Biochemist: A glutamate on one helix of the target is modelled in hydrogen bonds with the backbone of three consecutive antibody residues. The target is a heme-binding protein from Pedobacter, and the binder is an Fv.

Target: MKIKYPLCLLFLISLNNLIVAQVKTANIKHHENPVLPIDLYFTSNTQLTLKAAYTLTEIARNAAATLGKDVSIAILDQSGVTILISRGDGVGPHNTEAARRKAYTALSTKTATLALARKVREDHDSENLANLPELLLLGGGVPLWYENKVVGSIGVAGGGSVENDDKIAKAALDAISDINKNR

Starting Fv: VH: EVQLVESGPALVKPTQTLTLTCSFSGFSLSTPGVGVSWIRQPPGKALEWLALIMSLLFTDYITYSSSLKTRLTISKDTSKSQVVLTMTNMDPVDTATYYCARAVRDRPEDGIPLDLWGRGTLVTVSS VL: QPVLTQPPSASGTPGQRVTISCSGSSSDTEDVLVSWYQQVPGTAPKLLIYGNSKRASGVPDRFSGSKSATSASLAISGLQSEDEADYYCAAPLISGGFHYVFGGGTKLTVL

Predicted structure:
């Protein structure tokens, strides 16, 4: 009796340590197996911050006020998700939704919506863009460029014309570009 | 009482950097919608806008005359109640009276009035 | 760059009404909010009018401003000898970025 229990306990303890060591070794060997380099499966992206969205919004609102206008302004990230949307006092809900859709259109097409709308009117081969329900081909949407990538977008509505909305959006971009990078 | 006073050198040589200070009292640049603008006037000529710094809620709005943008830098020190303008590579054509003025936007329909002006400082650029 | 154009001079006699025009050079000047400044020779400019037609504090009601789509006007009624000064229109603009533009100025002479 005495020999049977002590030997079984020592064997079980040794087996448990061997199993833990094999599990740790298996995890290490699994990481060392031929796995494609991480840069083939994942990428790093520069993400627009909430602070940048507030800053862009405030500068765009200041530019709109220079024209005596209250506007709605939307800031989207590179995935088309809204970071910030704000409605100027008395701006209609249709203009606030239009601001988001203008930003979405500029992001998706990587093109300012004023230029895109003019191109679609003048080019039969691109007329099908006007039929996509998610796009709004009205000036006031502008993509945000950083290091040759679109990292987000801004959309402006309620500036009194699509030309004004485009100017307001572009004025905001010039200011943040000056803050964030060497050009 | 609200006041602005310009200070800086009366004489600057060509190619030098001009530094002007606007010292003000009776208001704060920490208030959103309040700013300081720089304007110059060559002798016998029209007013020419140079720069604006305006406090916003989350940032400062800084902008320059497009023709002079590469030569101008505007900054503020709210704790000292000062705004500083620097202008590089001075030339005799830059001889002017330089003004600072308070810019206030209360409502969008007001525009950006320059509601209070300093008395100005003459800067002469010559060899 | 947008330009605001004023007549170089204007004149009137005491008690008259005088108007000074300010015309924009392009469509970028159609939606602007005009300010008017008075500059007595040898002194700093003083704000008279902002937001096209609002009087600054302490400005007599004989000074008035108006704006149409393409031009603005400063009117001085009941002209007085102390109104002899240079008058500037100005506006903030958004055209290829922010600009604050002054007109060329109008020298008003009181005869």
């Amino acid at each position: 009796m005495k020999i049977k229990y002590p030997l079984c306990l020592l064997f079980l303890i040794s087996l448990n340590n061997l199993i833990v060591a094999q599990v740790k070794t298996a995890n290490i060997k699994h990481h060392e197996n031929p796995v494609l380099p991480i840069d083939l499966y994942f990428t790093s992206n520069t993400q627009l911050t909430l602070k940048a969205a507030y800053t862009l919004t405030e500068i765009a609102r200041n530019a709109a006020a220079t024209l005596g206008k209250d506007v709605s302004i939307a800031i989207l990230d590179q995935s088309g998700v809204t970071i910030l949307i704000s409605r100027g006092d008395g701006v209609g809900p249709h203009n606030t939704e239009a601001a988001r859709r203008k930003a979405y259109t500029a992001l998706s097409t990587k093109t300012a919506t004023l230029a895109l709308a003019r191109k679609v009117r003048e080019d039969h081969d691109s007329e099908n863009l006007a039929n996509l329900p998610e796009l709004l081909l009205l000036g006031g949407g502008v993509p945000l460029w950083y290091e040759n990538k679109v990292v987000g977008s801004i959309g402006v509505a309620g500036g009194g014309s699509v030309e004004n909305d485009d100017k307001i959006a572009k004025a905001a971009l010039d200011a943040i570009s000056d803050i964030n990078k060497n050009r | 009482e609200v006041q602005l006073v310009e200070s800086g050198p009366a004489l600057v040589k060509p190619t030098q950097t001009l530094t002007l200070t606007c010292s003000f009292s009776g208001f704060s640049l920490s208030t959103p919608g309040v700013g300081v603008s720089w304007i110059r006037q060559p002798p016998g000529k029209a007013l020419e806008w140079l720069a604006l710094i305006m406090s916003l809620l989350f940032t400062d709005y800084i902008t320059y005359s497009s023709s002079l943008k590469t030569r101008l830098t505007i900054s503020k020190d709210t704790s000292k109640s000062q705004v500083v303008l620097t202008m590089t590579n001075m030339d005799p054509v830059d001889t002017a009276t330089y003004y600072c003025a308070r810019a206030v936007r209360d409502r969008p329909e007001d525009g950006i009035p320059l509601d209070l002006w300093g008395r100005g400082t003459l800067v002469t650029v010559s060899s | 760059q947008p330009v605001l154009t004023q007549p170089p001079s204007a004149s009137g006699t005491p008690g008259q009404r005088v108007t000074i025009s300010c015309s924009g050079s392009s469509s970028d000047t159609e939606d602007v909010l005009v300010s008017w400044y008075q500059q007595v020779p040898g002194t700093a400019p003083k704000l008279l009018i902002y937001g096209n037609s609002k009087r600054a504090s302490g400005v007599p009601d004989r000074f008035s401003g108006s704006k149409s789509a393409t031009s603005a006007s400063l009117a001085i009624s009941g002209l007085q000898s102390e109104d002899e000064a240079d008058y500037y229109c100005a506006a903030p603009l958004i055209s290829g970025g922010f600009h604050y533009v002054f007109g060329g100025g109008t020298k008003l002479t009181v005869l």

What surrounds that glutamate?

Structural biologist: It is E58, and the site is mostly helical. CDR-H2 lies around Y54 to I59, while CDR-H3 and CDR-L3 meet N62 to G68. Numbering runs sequentially along each chain, and residues without a VH or VL label are the target's. All structures and binding effects here come from a model, with no assay behind them.

Biochemist: What does VH R105L do?

Structural biologist: It comes out far behind the start in the prediction. This CDR-H3 arginine hydrogen-bonds to N62 and T66 and rests against A65. Leucine cannot make those side-chain bonds, which may be why the mutant finds no reliable pose.

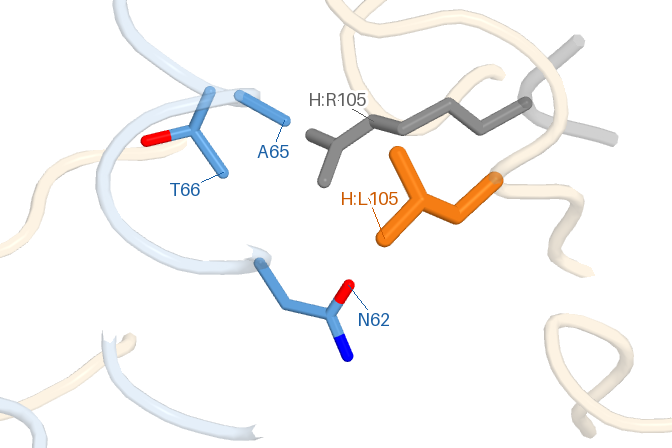
VH R105L beside N62, A65 and T66, with the old side chain gray, the new one orange and target residues blue. Here and below, any dashes link polar atoms that lie close in one sampled model; some don't hold up in repeat predictions, and the text doesn't count them.

Biochemist: And VH L56T/VH L57H/VL I94F?

Structural biologist: Predicted binding is sharply reduced. Originally VH L56 touches E58 and I59, the VH L57 backbone bonds to E58, and VL I94 nestles among A63, T66, L67 and K167. With both patches altered and the docking uncertain, no single mutation can be blamed.

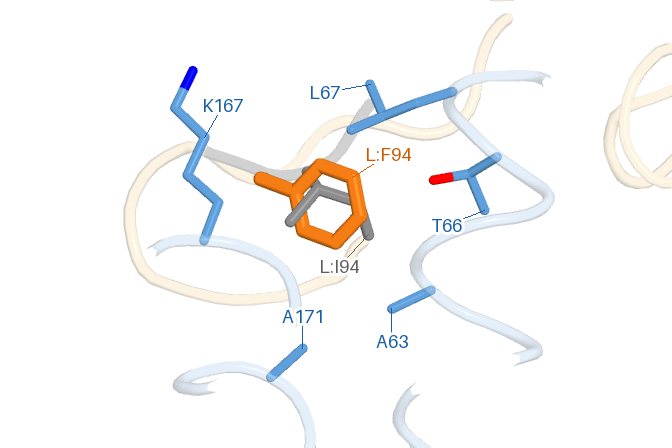
VL I94F with A63, T66, L67, K167 and A171.

Biochemist: What about VL A56P, in CDR-L2?

Structural biologist: Predicted binding is essentially unchanged. Neither alanine nor proline keeps any contact with the target.

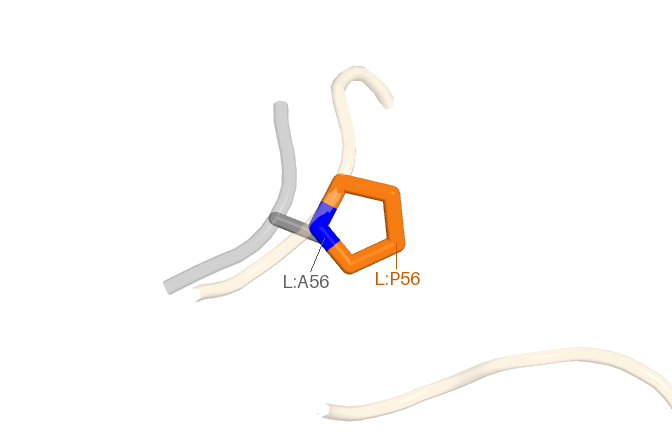
VL A56P, with no target residue near enough to draw.

Biochemist: How does VH L56K/VH T59H/VL I94F fare?

Structural biologist: It ranks far lower, with no dependable pose. It puts a charge where leucine meets I59, replaces the threonine against T55, and again enlarges VL I94. Phenylalanine may crowd that niche, but it never appears alone.

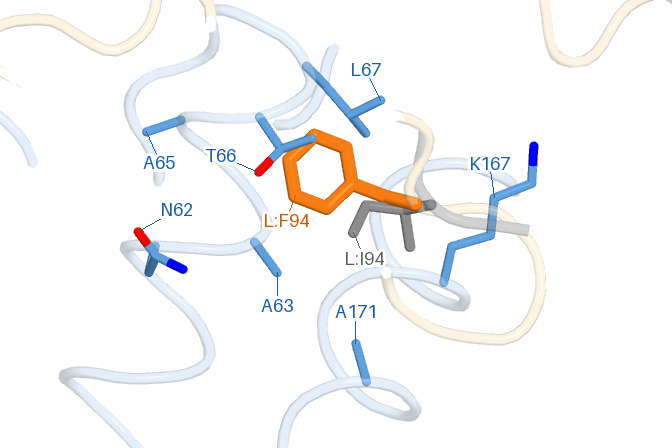
VL I94F laid onto the earlier pose, among N62, A63, A65, T66, L67, K167 and A171.

Biochemist: And VH L56F/VH P108F/VL D28I?

Structural biologist: Predicted affinity is much lower, and the model cannot settle the complex. The salt bridge from VL D28 to K167 becomes impossible, while large rings replace the leucine on I59 and the proline against A65 and G68. Any of these could matter.

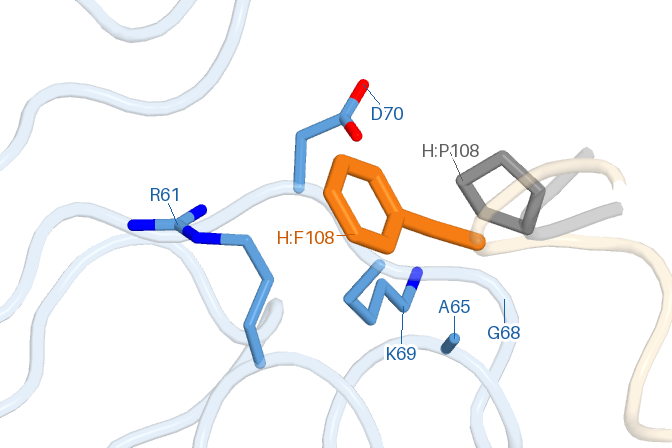
VH P108F near R61, A65, G68, K69 and D70.

Biochemist: What happens with VH V104L?

Structural biologist: It ranks about level. Neither side chain at this CDR-H3 position holds the target, and VL I94 losing touch with L67 carries no evident cost.

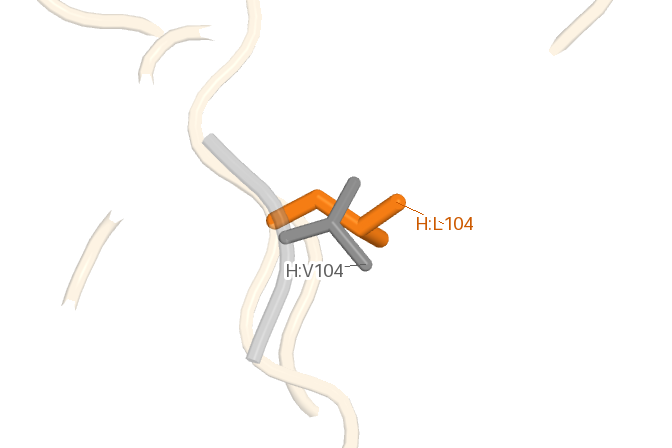
VH V104L, with no target residue within drawing range.

Biochemist: What about VH L56V/VH L57I/VH F58V?

Structural biologist: That is expected to hurt badly, and no pose is trustworthy. This stretch offers its backbone to E58, and VH F58 leans on Y54. Three beta-branched residues could distort the loop, and valine lacks the ring's reach.

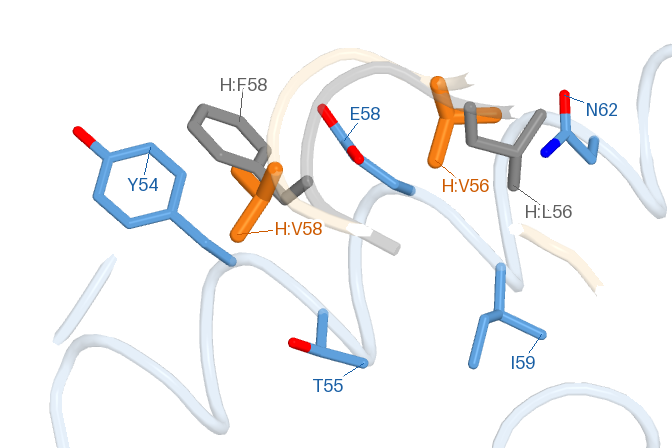
VH F58V and VH L56V facing Y54, T55, E58, I59 and N62.

Biochemist: And VH T59K/VH D106T/VL Y100W?

Structural biologist: Predicted binding is greatly improved, so this becomes the incumbent. VH T59 touches T55 and bonds to E58 through its backbone; the lysine instead lies against I179, plausibly using its long hydrocarbon stem. The other two positions make no steady contact before or after.

The loops also resettle. VH F58 gives up E58 and gains K51, VH L57 reaches Y54, and VH P108 moves from A65 to K69. The credit belongs to the three mutations together.

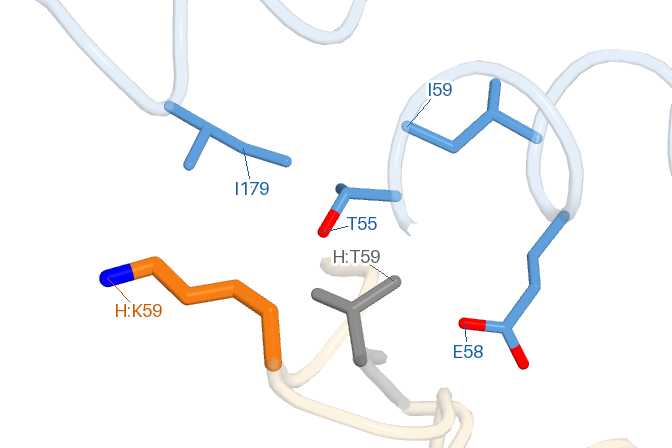
VH T59K with T55, E58, I59 and I179.

Biochemist: What does VL P92L do on that background?

Structural biologist: It comes out far behind the incumbent in the prediction. The CDR-L3 proline sits against T66, and the leucine mutant has no convincing pose. Loop shape could be involved, but the contacts cannot say.

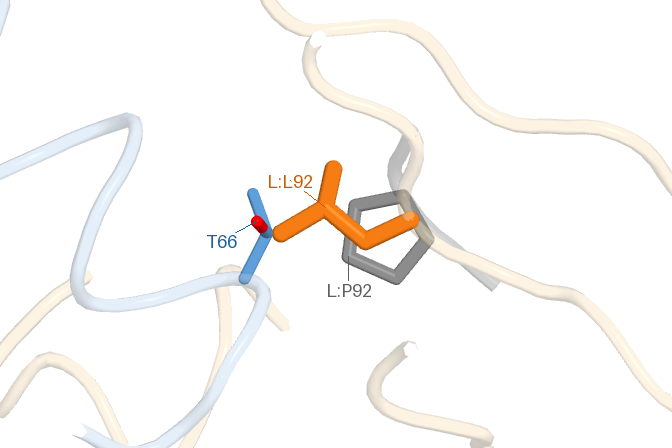
VL P92L laid onto the earlier pose, beside T66.

Biochemist: And VH G35I, in CDR-H1?

Structural biologist: It ranks higher and takes over as incumbent. Neither residue has a steady target contact, but VH M54 now meets N62, and VH Y61 leaves I59 and gains I179. I infer that the added bulk repositions neighbouring loops.

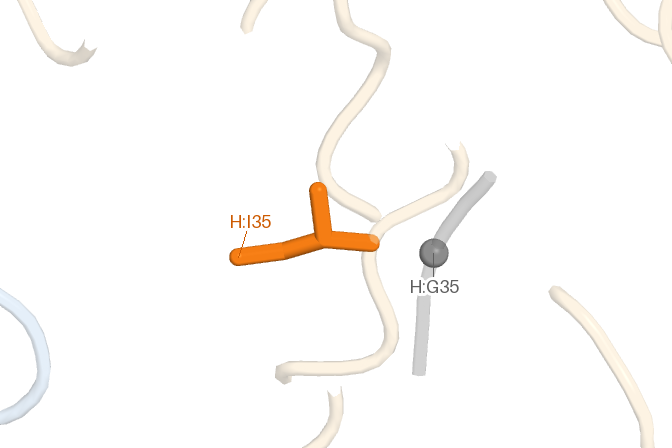
VH G35I, with no target residue close enough to show.

Biochemist: How about VH L56F/VH Y61W/VL F98Y?

Structural biologist: Predicted affinity is much lower. Both larger VH side chains keep their partners, with F56 adding T55 and W61 adding I59. But VL F98 lies snugly on N62, A63 and T66, whereas the tyrosine only grazes N62 and T66, and VH I112 loses N62. Looser packing there might outweigh the gains, though the mutations are not separated.

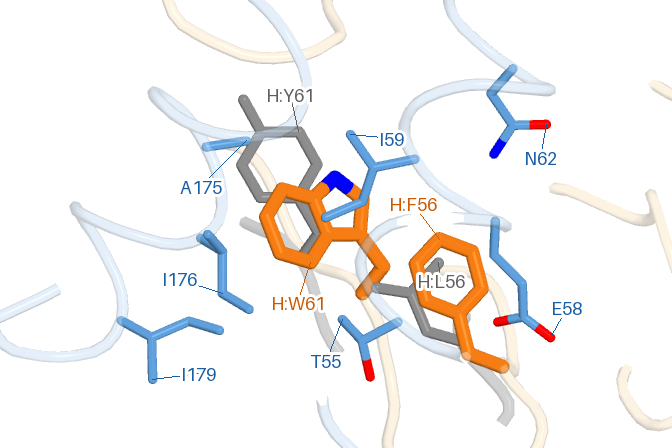
VH L56F and VH Y61W with T55, E58, I59, N62, A175, I176 and I179.

Biochemist: And VH G33A/VH Y61G/VL P92I?

Structural biologist: The ranking hardly moves. Removing the VH Y61 ring gives up A175 and I179, VH A33 loses glycine's faint touch on N62, and VL I92 keeps T66. VH M54 also leaves N62, while VH K59 gains T55 and VL F98 gains I59. The tyrosine looks dispensable in this combination.

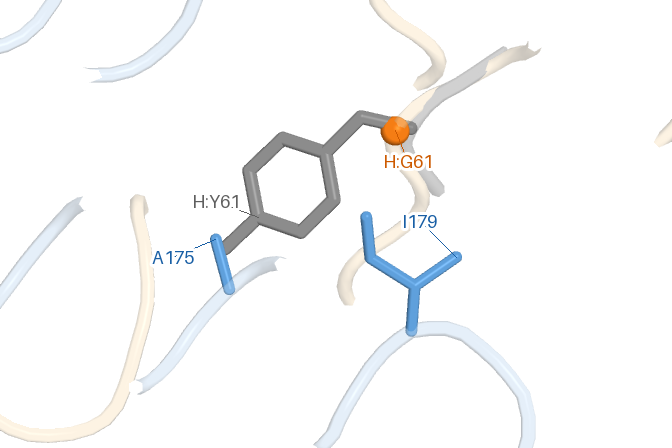
VH Y61G opposite A175 and I179.

Biochemist: What about VH F58R?

Structural biologist: Predicted binding is heavily reduced. Phenylalanine lies against K51 and Y54, whereas arginine holds nothing steadily, perhaps repelled by the lysine. The VH L57 backbone bond to E58 also goes, and a new salt bridge from VH R105 to E58 does not make up for it.

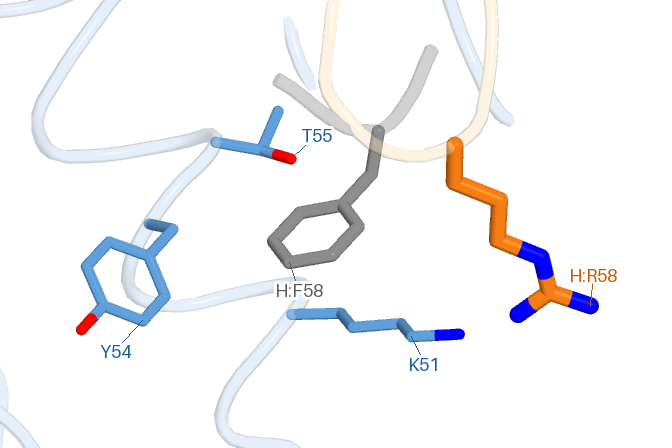
VH F58R near K51, Y54 and T55.

Biochemist: And VL I94V?

Structural biologist: Predicted affinity stays about the same. Valine drops T66 but keeps A63, K167 and A171, and VL D28 gains a backbone hydrogen bond with K167. A slightly smaller aliphatic group seems sufficient.

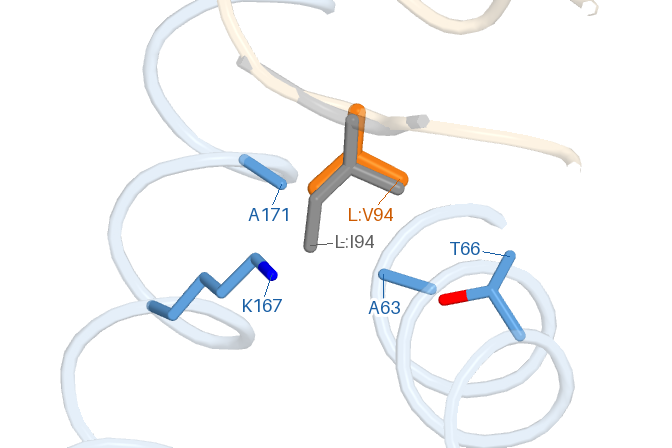
VL I94V among A63, T66, K167 and A171.

Biochemist: What does VH R105G do?

Structural biologist: It comes out about even in the prediction, despite losing the hydrogen bond to N62 and the packing against R61, N62 and A65. So those bonds cannot be a general requirement. Leucine may have been a poor fit in itself, or the starting design may depend more on this arginine.

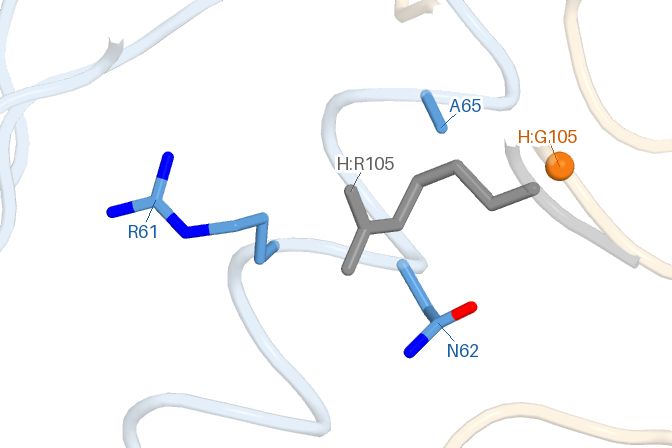
VH R105G beside R61, N62 and A65.

Biochemist: And VL P92L on the present incumbent?

Structural biologist: This time it is expected to help, and it is carried forward. Leucine keeps proline's contact with T66, VL F98 gains I59, and VH P108 lets go of K69. The only sequence difference from the earlier VL P92L mutant is VH G35I, which may arrange the loops so that leucine fits.

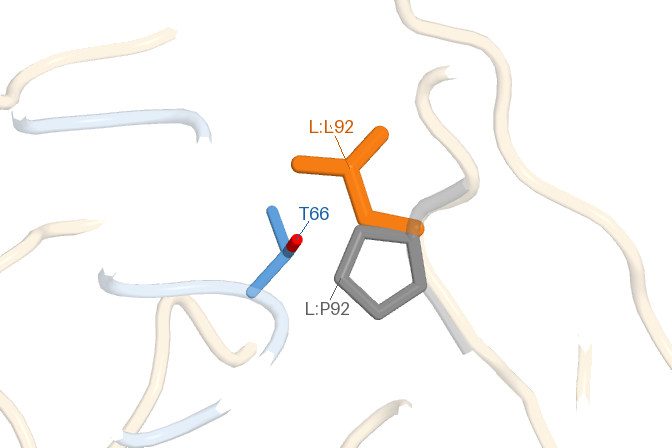
VL P92L next to T66.

Biochemist: What about VH L57R/VL S53N/VL A56P?

Structural biologist: Predicted binding is much the same, so the incumbent stays. Arginine keeps the backbone bond to E58, which needs no particular side chain, and adds contact with Y54. Both CDR-L2 positions remain off the interface.

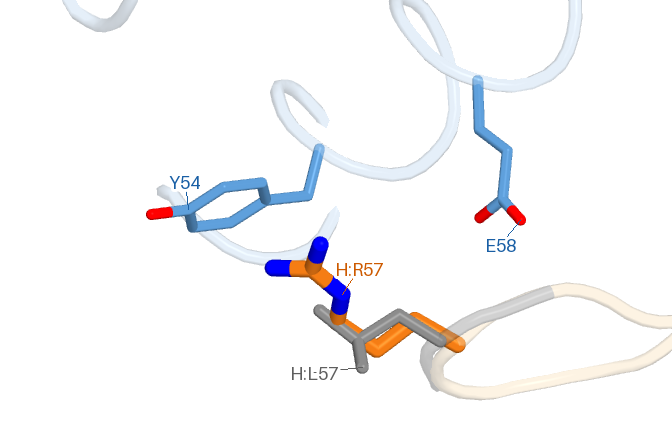
VH L57R with Y54 and E58.

Biochemist: Which design is best overall?

Structural biologist: The one carrying VH G35I/VH T59K/VH D106T/VL P92L/VL Y100W. It ranks far higher than the start, with a confidently modelled interface.

Final Fv: VH: EVQLVESGPALVKPTQTLTLTCSFSGFSLSTPGVIVSWIRQPPGKALEWLALIMSLLFKDYITYSSSLKTRLTISKDTSKSQVVLTMTNMDPVDTATYYCARAVRTRPEDGIPLDLWGRGTLVTVSS VL: QPVLTQPPSASGTPGQRVTISCSGSSSDTEDVLVSWYQQVPGTAPKLLIYGNSKRASGVPDRFSGSKSATSASLAISGLQSEDEADYYCAALLISGGFHWVFGGGTKLTVL

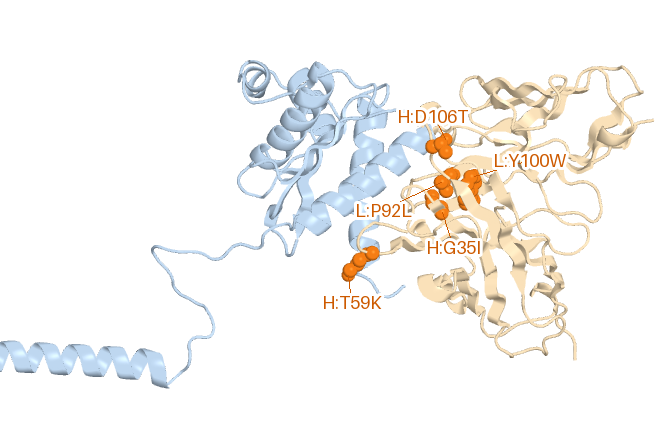
The final complex, target pale blue and binder pale orange, with side chains that differ from the start as orange spheres.

Biochemist: So what does this target want from a binder?

Structural biologist: The predictions favor mostly nonpolar packing along the helix from K51 to T66, with a few backbone hydrogen bonds. In CDR-H2, that means an aromatic VH F58 against K51 and Y54, the VH L57 backbone bonded to E58, and VH L56 on E58 and I59. Every mutant replacing that leucine ranks far lower, though none changes it alone. VH K59 reaches I179 and is favored together with VH T106 and VL W100.

Further along, VH M54 and VH I112 meet N62, VL F98 covers I59, N62 and A63, and the VL L33 backbone bonds to that of T66. The predictions favor isoleucine or valine at VL 94, and leucine at VL 92 provided VH I35 is present. VH R105 and VH Y61 touch the target but look replaceable in the later backgrounds.

They disfavor arginine at VH 58 and, in the starting design, leucine at VH 105. Less certainly, since these come only in combinations, they argue against phenylalanine at VL 94, tyrosine at VL 98 and a run of beta-branched residues facing E58.